# Mutating a minibinder against a predicted DNA-binding protein

The target is a predicted DNA-binding protein, and the sequence used here may be just one domain of it.

Target sequence: MNIEEIRDFCLSLQGTTESFPFDETTLVFKVMGKMYCLMNLEGEPGVSLKNTPDKVLEMREQYDCVIEAYHMNKVHWNTVMIDHPLPDAKLREWITDSYELVVSGLTRKLREELKNIKI

The binder is a helical miniprotein of 94 residues.

Starting design: QLLDVDEKTLKKIMRKFWRFLHKISSEAIQELYAVGAAYAEKHIKDPEKVELDPEQRKLVEELAKKLGLSEDDAIRFLAFFYRETFGDYYAEEQ

Structure prediction before any mutation:
């Protein structure tokens, strides 16, 4: 998947917003104010995604395109190099996993508010 | 919330924070995140109760200077950032 396809997929997830909170080249996707995906628009092409600590380690062992996050904490974040071979379905799965992990950590009130956002 | 600033101020802090992370090692970044996690996980409302080893204390001091915050507010910022990036595992703070 390229940058535009990843952006479009993230924005298809309910309640997703995009912004540049850190600099002009790191595009961040949030749900209810919580980050679930960071994408480098310049330099090394990659997306940083959350998962559980065990899954993060498993992904690094199983996939050559998965490396430790540099800026984010390494316990819950991986960086997926998008210039490496990976099935599109796998990257969509991991983006969805990150989104769902963040949503599962929202308060009940915030999850209810999320459901009321029409798309 | 953990850090009481307006959105414009928070954005300036976030940008300074990101630039600071570019200047330190990956290991130093993880030490800062350990401080944020300790504060957020223990539900400590007083930064003085966060136990810091000498390396963590030095990093927090440097971070506070770069962000233009007190050391206490730098720890609150690290806890805020922890929650932004781990999801809200501590969503039930009352």
């Amino acid at each position: 998947m390229n940058i535009e396809e990843i952006r479009d997929f993230c924005l298809s997830l309910q309640g997703t917003t995009e912004s540049f909170p850190f600099d002009e080249t790191t595009l961040v996707f949030k749900v209810m104010g919580k980050m679930y995906c960071l994408m480098n628009l310049e330099g090394e092409p990659g997306v940083s995604l959350k998962n559980t600590p065990d899954k993060v380690l498993e992904m690094r062992e199983q996939y050559d395109c998965v490396i430790e996050a540099y800026h984010m904490n390494k316990v819950h974040w991986n960086t997926v190099m998008i210039d490496h071979p990976l099935p599109d379905a796998k990257l969509r799965e991991w983006i969805t996993d990150s989104y769902e992990l963040v949503v599962s950590g929202l308060t009940r009130k915030l999850r209810e508010e999320l459901k009321n956002i029409k798309i | 919330q953990l850090l009481d600033v307006d959105e414009k101020t928070l954005k300036k802090i976030m940008r300074k924070f990101w630039r600071f992370l570019h200047k330190i090692s990956s290991e130093a970044i993880q030490e800062l995140y350990a401080v944020g996690a300790a504060y957020a996980e223990k539900h400590i409302k007083d930064p003085e109760k966060v136990e810091l080893d000498p390396e963590q204390r030095k990093l927090v001091e440097e971070l506070a200077k770069k962000l233009g915050l007190s050391e206490d507010d730098a720890i609150r910022f690290l806890a805020f950032f922890y929650r932004e990036t781990f999801g809200d595992y501590y969503a039930e703070e009352q």

The site spans two target loops, F20 to E24 and Y70 to H76, along with strand residues such as K34, M35 and W77. Nothing here rests on binding measurements: every structure and effect is a prediction. Each variant is built on the best design so far, called the working design, and compared with it.

## L21D and F81V

How do an aspartate in helix 1 and a valine in helix 4 fare? They are predicted to be very harmful. Binder L21 rests against target H71, and binder F81 against target F22 and M72, whereas the variant has no reliable placement. Lost hydrophobic packing is a likely cause.

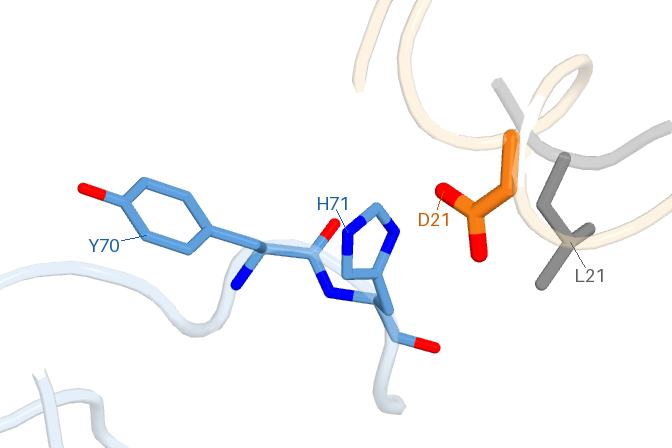
L21D near target Y70 and H71, with the old side chain gray, the new one orange and target residues blue. Only one of the repeated predictions is pictured each time, with dashes for its possible hydrogen bonds; the discussion ignores those that don't recur across predictions.

## W18R and S26Y

What about arginine in helix 1 and tyrosine in helix 2? This variant is expected to be a far weaker binder, with no dependable pose. Binder W18 normally touches target F22, H71 and M72 and hydrogen bonds to D23, while binder S26 meets target Y70 and K74. Arginine probably suits that largely nonpolar patch poorly, though tyrosine's bulk may also matter.

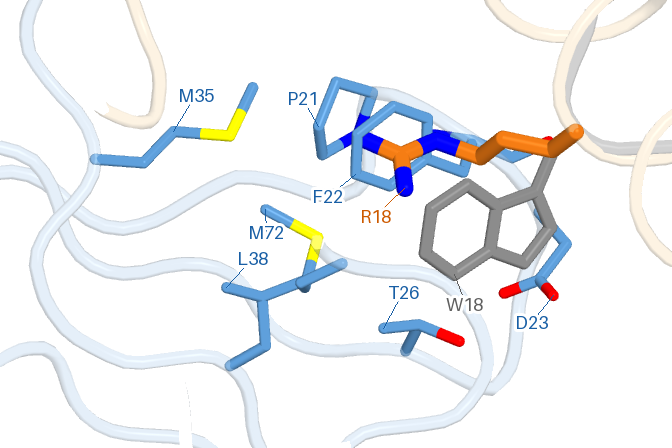
W18R, laid onto the earlier pose, near target F22, D23 and M72.

## Y33H

Does a smaller ring in helix 2 make a difference? Y33H is predicted to stabilize the complex and joins the working design. Histidine keeps the hydrogen bond to the target H71 backbone and the packing with M72 and N73, but no longer leans on H71. It may simply fit this loop more comfortably.

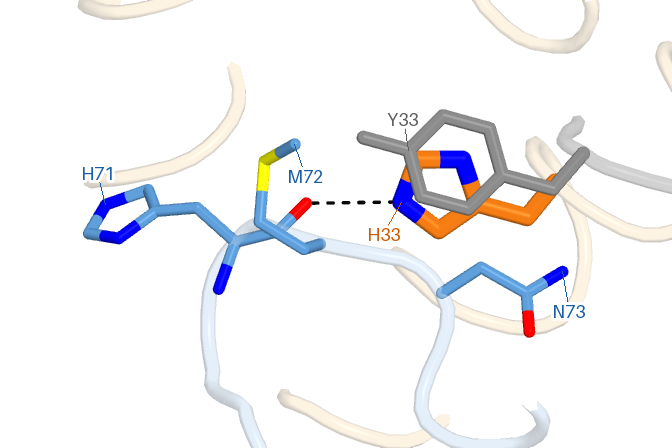
Y33H beside target H71, M72 and N73.

## I29A, Q30E, H33Y and K42N

What happens when helix 2 changes more broadly? The set is expected to hurt badly, leaving no convincing complex. Binder I29 had covered target Y70 and H71, and binder Q30 had bonded to the backbone of target M72 and K74. Alanine offers less surface and glutamate lacks glutamine's hydrogen bond donor, so either could be responsible. Binder K42 had no steady contact.

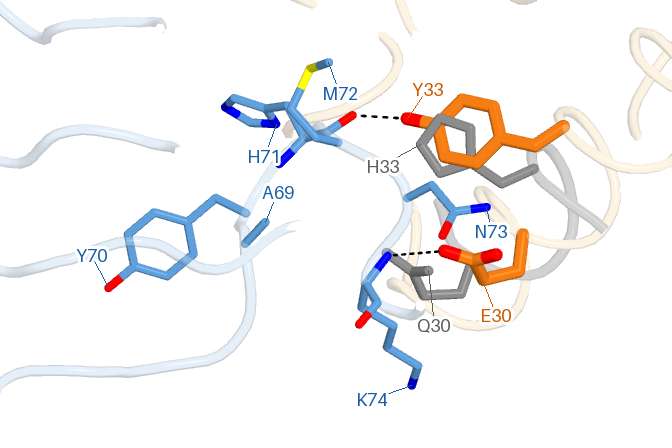
Q30E and H33Y along target residues A69 to K74.

## R15H

Can histidine replace arginine in helix 1? R15H is predicted to be harmless but no improvement, so R15 stays. Packing on target F22 survives, while the bond to the F20 backbone and the salt bridge with E24 disappear. New contacts, from binder W18 to target L38 and binder R83 to target K34, may compensate.

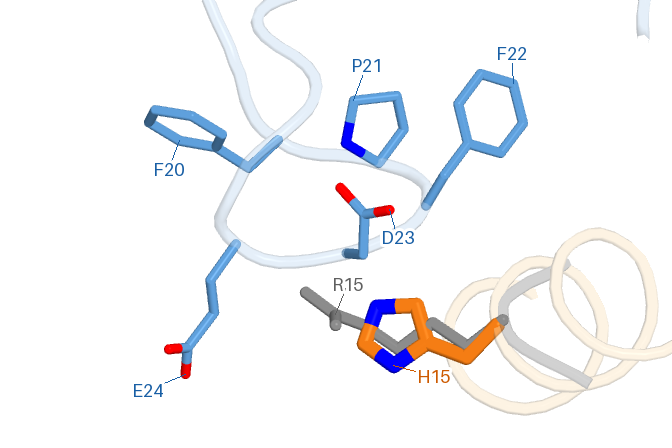
R15H beside target residues F20 to E24.

## I29Y and F81I

What if helix 2 gains a ring and helix 4 loses one? The pair is predicted to destabilize the complex severely, and no clear pose emerges. Tyrosine may crowd target Y70 and H71, where binder I29 sits, and isoleucine may cover target F22 and M72 less well than binder F81.

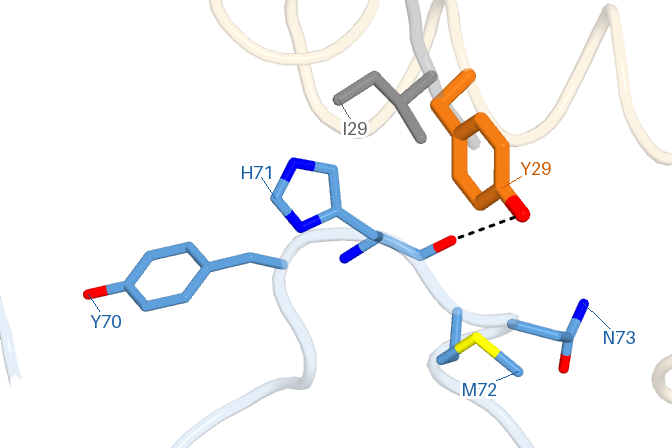
I29Y near target residues Y70 to N73.

## W18Q, Q30T, E84F and T85F

How does a set spread over three helices do? It greatly underperforms in silico, with no trustworthy placement. Besides the W18 ring and Q30 amide, the binder gives up E84, salt-bridged to target K34, and T85, nestled against target M72 and W77. The damage cannot be assigned to one mutation.

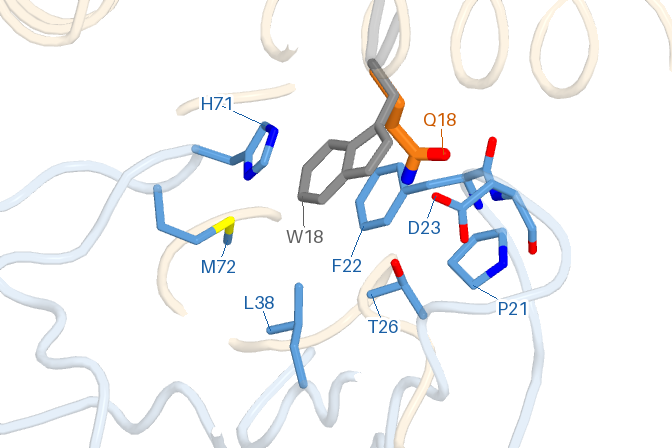
W18Q, laid onto the earlier pose, near target F22, D23, H71 and M72.

## H22N and E84M

What do asparagine in helix 1 and methionine in helix 4 bring? They are expected to help, and both are carried forward. Binder N22 keeps the hydrogen bond to target H71 without histidine's packing. Binder M84 trades the salt bridge with target K34 for packing and a backbone hydrogen bond with M35. A nonpolar side chain plausibly suits that methionine, although neither mutation is tested alone.

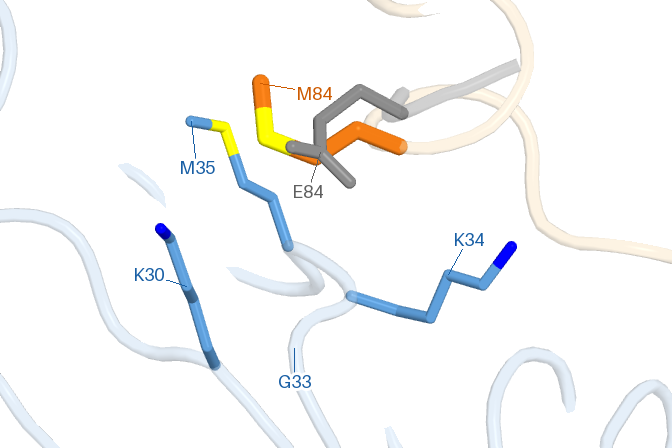
E84M beside target K30, G33, K34 and M35.

## N22H, H33Y, A64G and M84E

What if three starting residues return, along with a glycine in helix 3? The variant is expected to be a weaker binder. The restored residues resume familiar contacts, but binder I29, T85 and F86 lose contacts with target H71, K50 and H76, respectively. This supports the earlier mutations, though A64G, away from the target, might also loosen its helix.

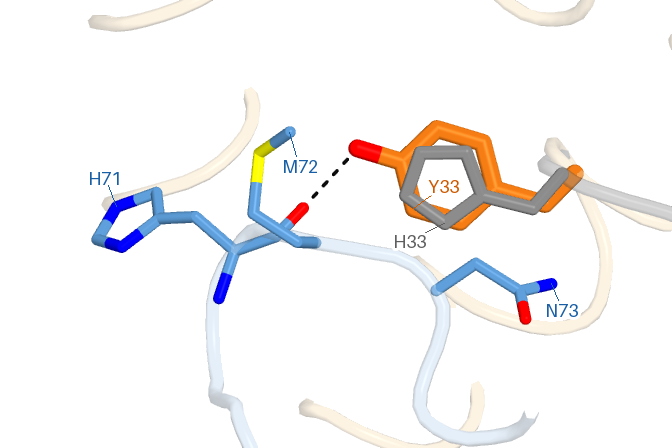
H33Y beside target H71, M72 and N73.

## K11E, K16R, F86D and E93Q

Does rearranging the binder's charges matter? This set is predicted to be very helpful, and all four mutations enter the working design. In helix 4, binder F86 had touched target H76 and bonded through its backbone to K50. Binder D86 instead lies against target N73 and H76 and hydrogen bonds to H76 and W77.

Binder E11 only grazes the target, R16 has no steady contact, and Q93 loses the contact with target T107. Aspartate's fit with the ring nitrogens is thus a tempting explanation, but it is not isolated.

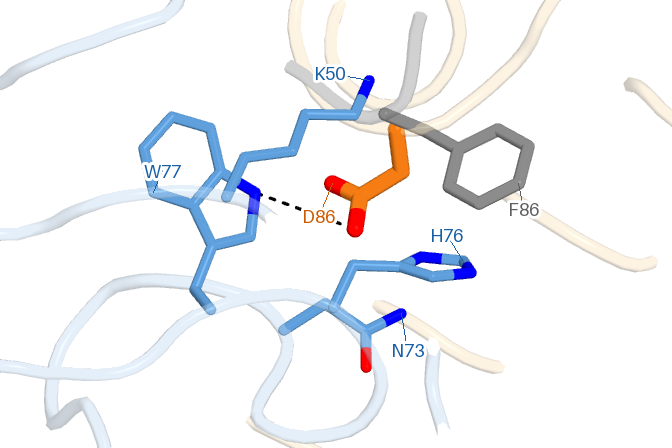
F86D among target K50, N73, H76 and W77.

## M14T, W18L, S25M and M84N

How do smaller side chains at 14, 18 and 84 fare alongside a loop methionine? They are expected to hurt greatly, and the binder's position becomes uncertain. Binder M14 and W18 had shared target F22, and binder M84 had covered target M35, so reduced nonpolar contact is a reasonable suspect. Binder S25 had only brushed target Y70.

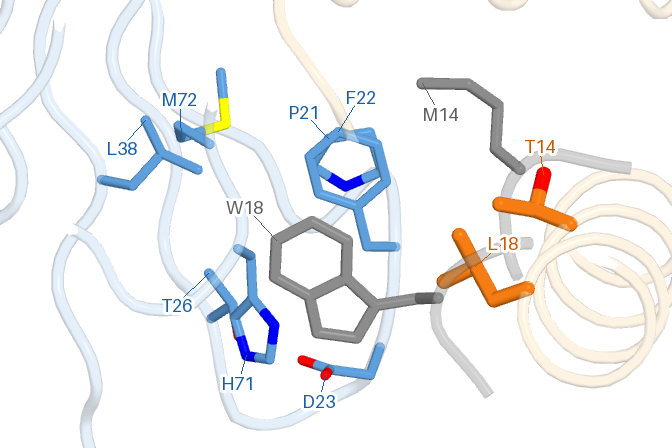
W18L and M14T near target F22, D23, L38 and M72.

## L21F, N22S, I24K and D86N

What about changes around the end of helix 1, plus an amide at 86? The variant underperforms in silico by a wide margin. Binder positions 21, 22 and 24 keep their contacts with target H71 and Y70. Binder N86, however, retains only the bond to target W77, and binder W18 loses its bond to target D23. Aspartate's charge may matter, though the other mutations could contribute.

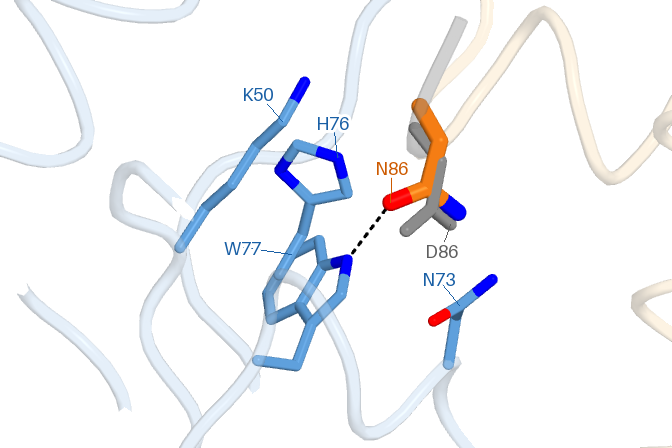
D86N among target K50, N73, H76 and W77.

## L21A, I29V, Q30F and R83Y

Can the binder take two trimmed side chains and two new rings? The combination is predicted to be very harmful. The pose shifts, and binder positions 21, 29 and 30 let go of the target's Y70 to K74 stretch. Binder Y83, in helix 4, gains contacts around target M32 to K34, apparently too little to compensate.

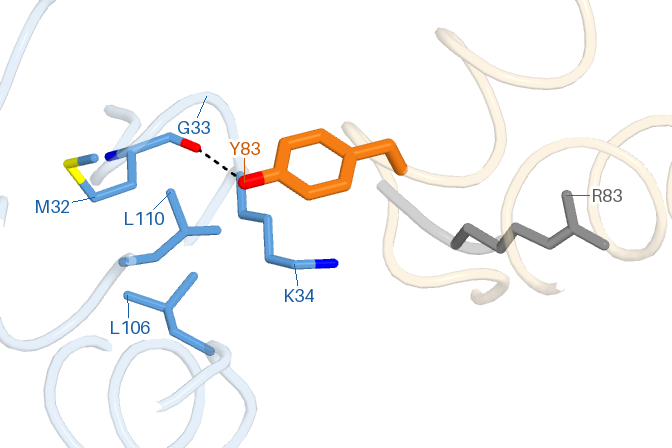
R83Y near target M32, G33 and K34.

## I29G, Q30N, R83G and Y90W

What do two glycines, a shorter amide and a tryptophan do? They are predicted to destabilize the complex sharply. In a shifted pose, binder G29, G83 and W90 have no steady partners, and binder N30 touches target K74 without glutamine's bonds to the target backbone. Shorter reach and more flexible helices are plausible causes.

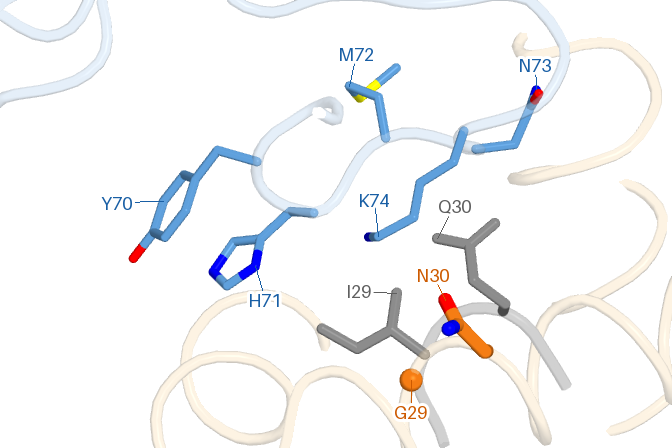
Q30N and I29G along target residues Y70 to K74.

## H33N, K58R, E61K and Q93N

How does asparagine at 33 fare with changes in helix 3 and the tail? The result is expected to be a much weaker binder. The binder moves, and position 33 loses its hold on target H71, M72 and N73. The other mutated positions have no steady contact before or after, which suggests H33N as the cause without proving it.

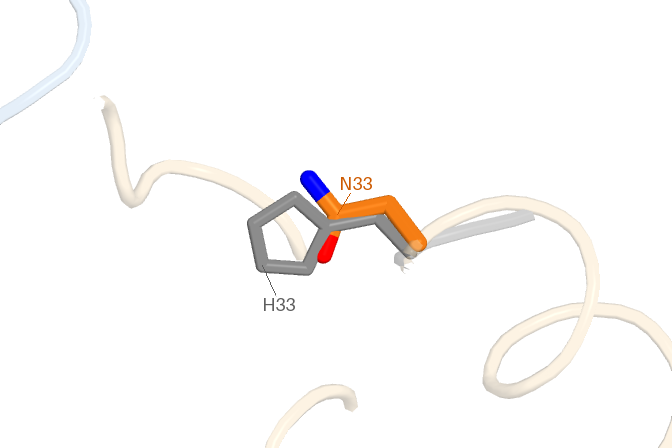
H33N, with the old binder laid onto the new pose.

## Y90F

Does one hydroxyl in the binder's tail matter? Removing it is expected to hurt severely, leaving no credible pose. Binder Y90 rests on target T107, which phenylalanine could seemingly do too, so the contacts do not explain this result.

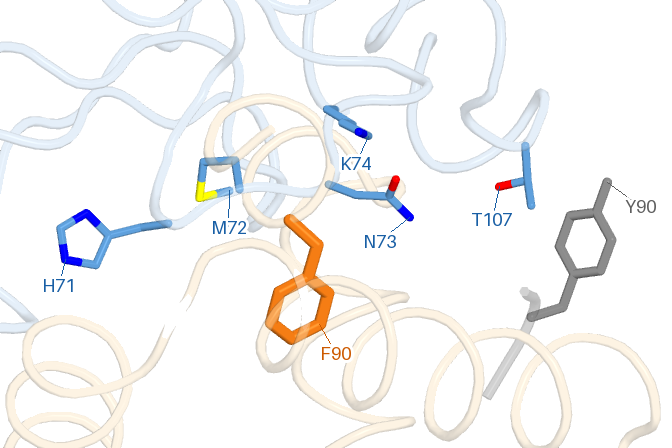
Y90F, laid onto the earlier pose, with target H71 to K74 and T107.

## W18H and D86E

What about a smaller ring at 18 and a longer acid at 86? The pair strongly underperforms in silico. Binder E86 keeps aspartate's contacts and adds a backbone bond to target K50. Binder H18 still reaches target F22 and H71 but loses L38, M72 and the bond to D23, making it the likelier cause.

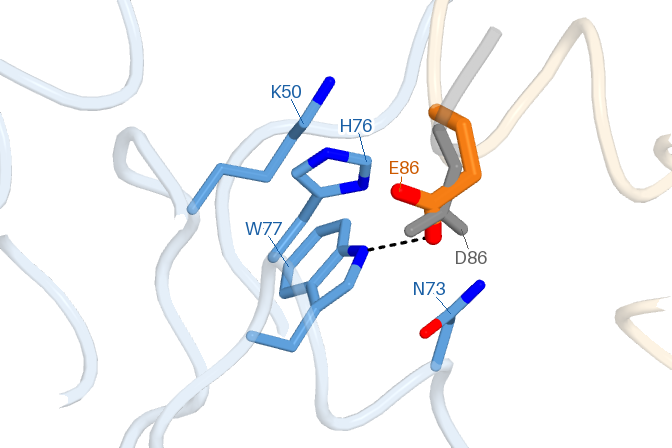
D86E among target K50, N73, H76 and W77.

## What this target wants from a binder

The best design carries K11E, K16R, H22N, Y33H, E84M, F86D and E93Q. It is expected to be a far stronger binder than the start, and its interface is predicted with confidence.

Final design: QLLDVDEKTLEKIMRRFWRFLNKISSEAIQELHAVGAAYAEKHIKDPEKVELDPEQRKLVEELAKKLGLSEDDAIRFLAFFYRMTDGDYYAEQQ

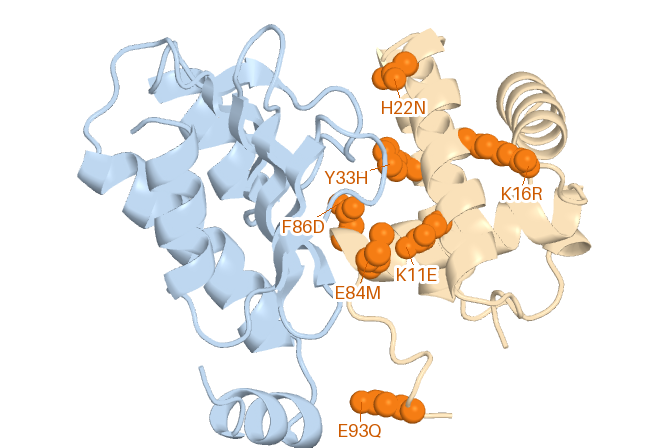
The final complex, with the target pale blue, the binder pale orange and side chains that differ from the start as orange spheres.

The predictions favor a hydrophobic center, with binder M14, W18, L21 and F81 covering the patch formed by target F22, H71 and M72. Tryptophan at 18 offers both a broad ring and a donor for target D23, and every variant replacing it fares much worse, though always alongside other mutations.

Along the target's Y70 to K74 stretch, they favor binder I29 for packing, with Q30 and H33 to hydrogen bond to the target backbone. In helix 4, the favored combination has nonpolar M84 against target M35, compact T85, and acidic D86 beside target H76 and W77. Binder Y90 is best kept, while position 15 tolerates histidine.

The predictions argue against shrinking or charging the hydrophobic center, resizing binder positions 29 and 30, or giving up hydrogen bonds to the target's loop backbone.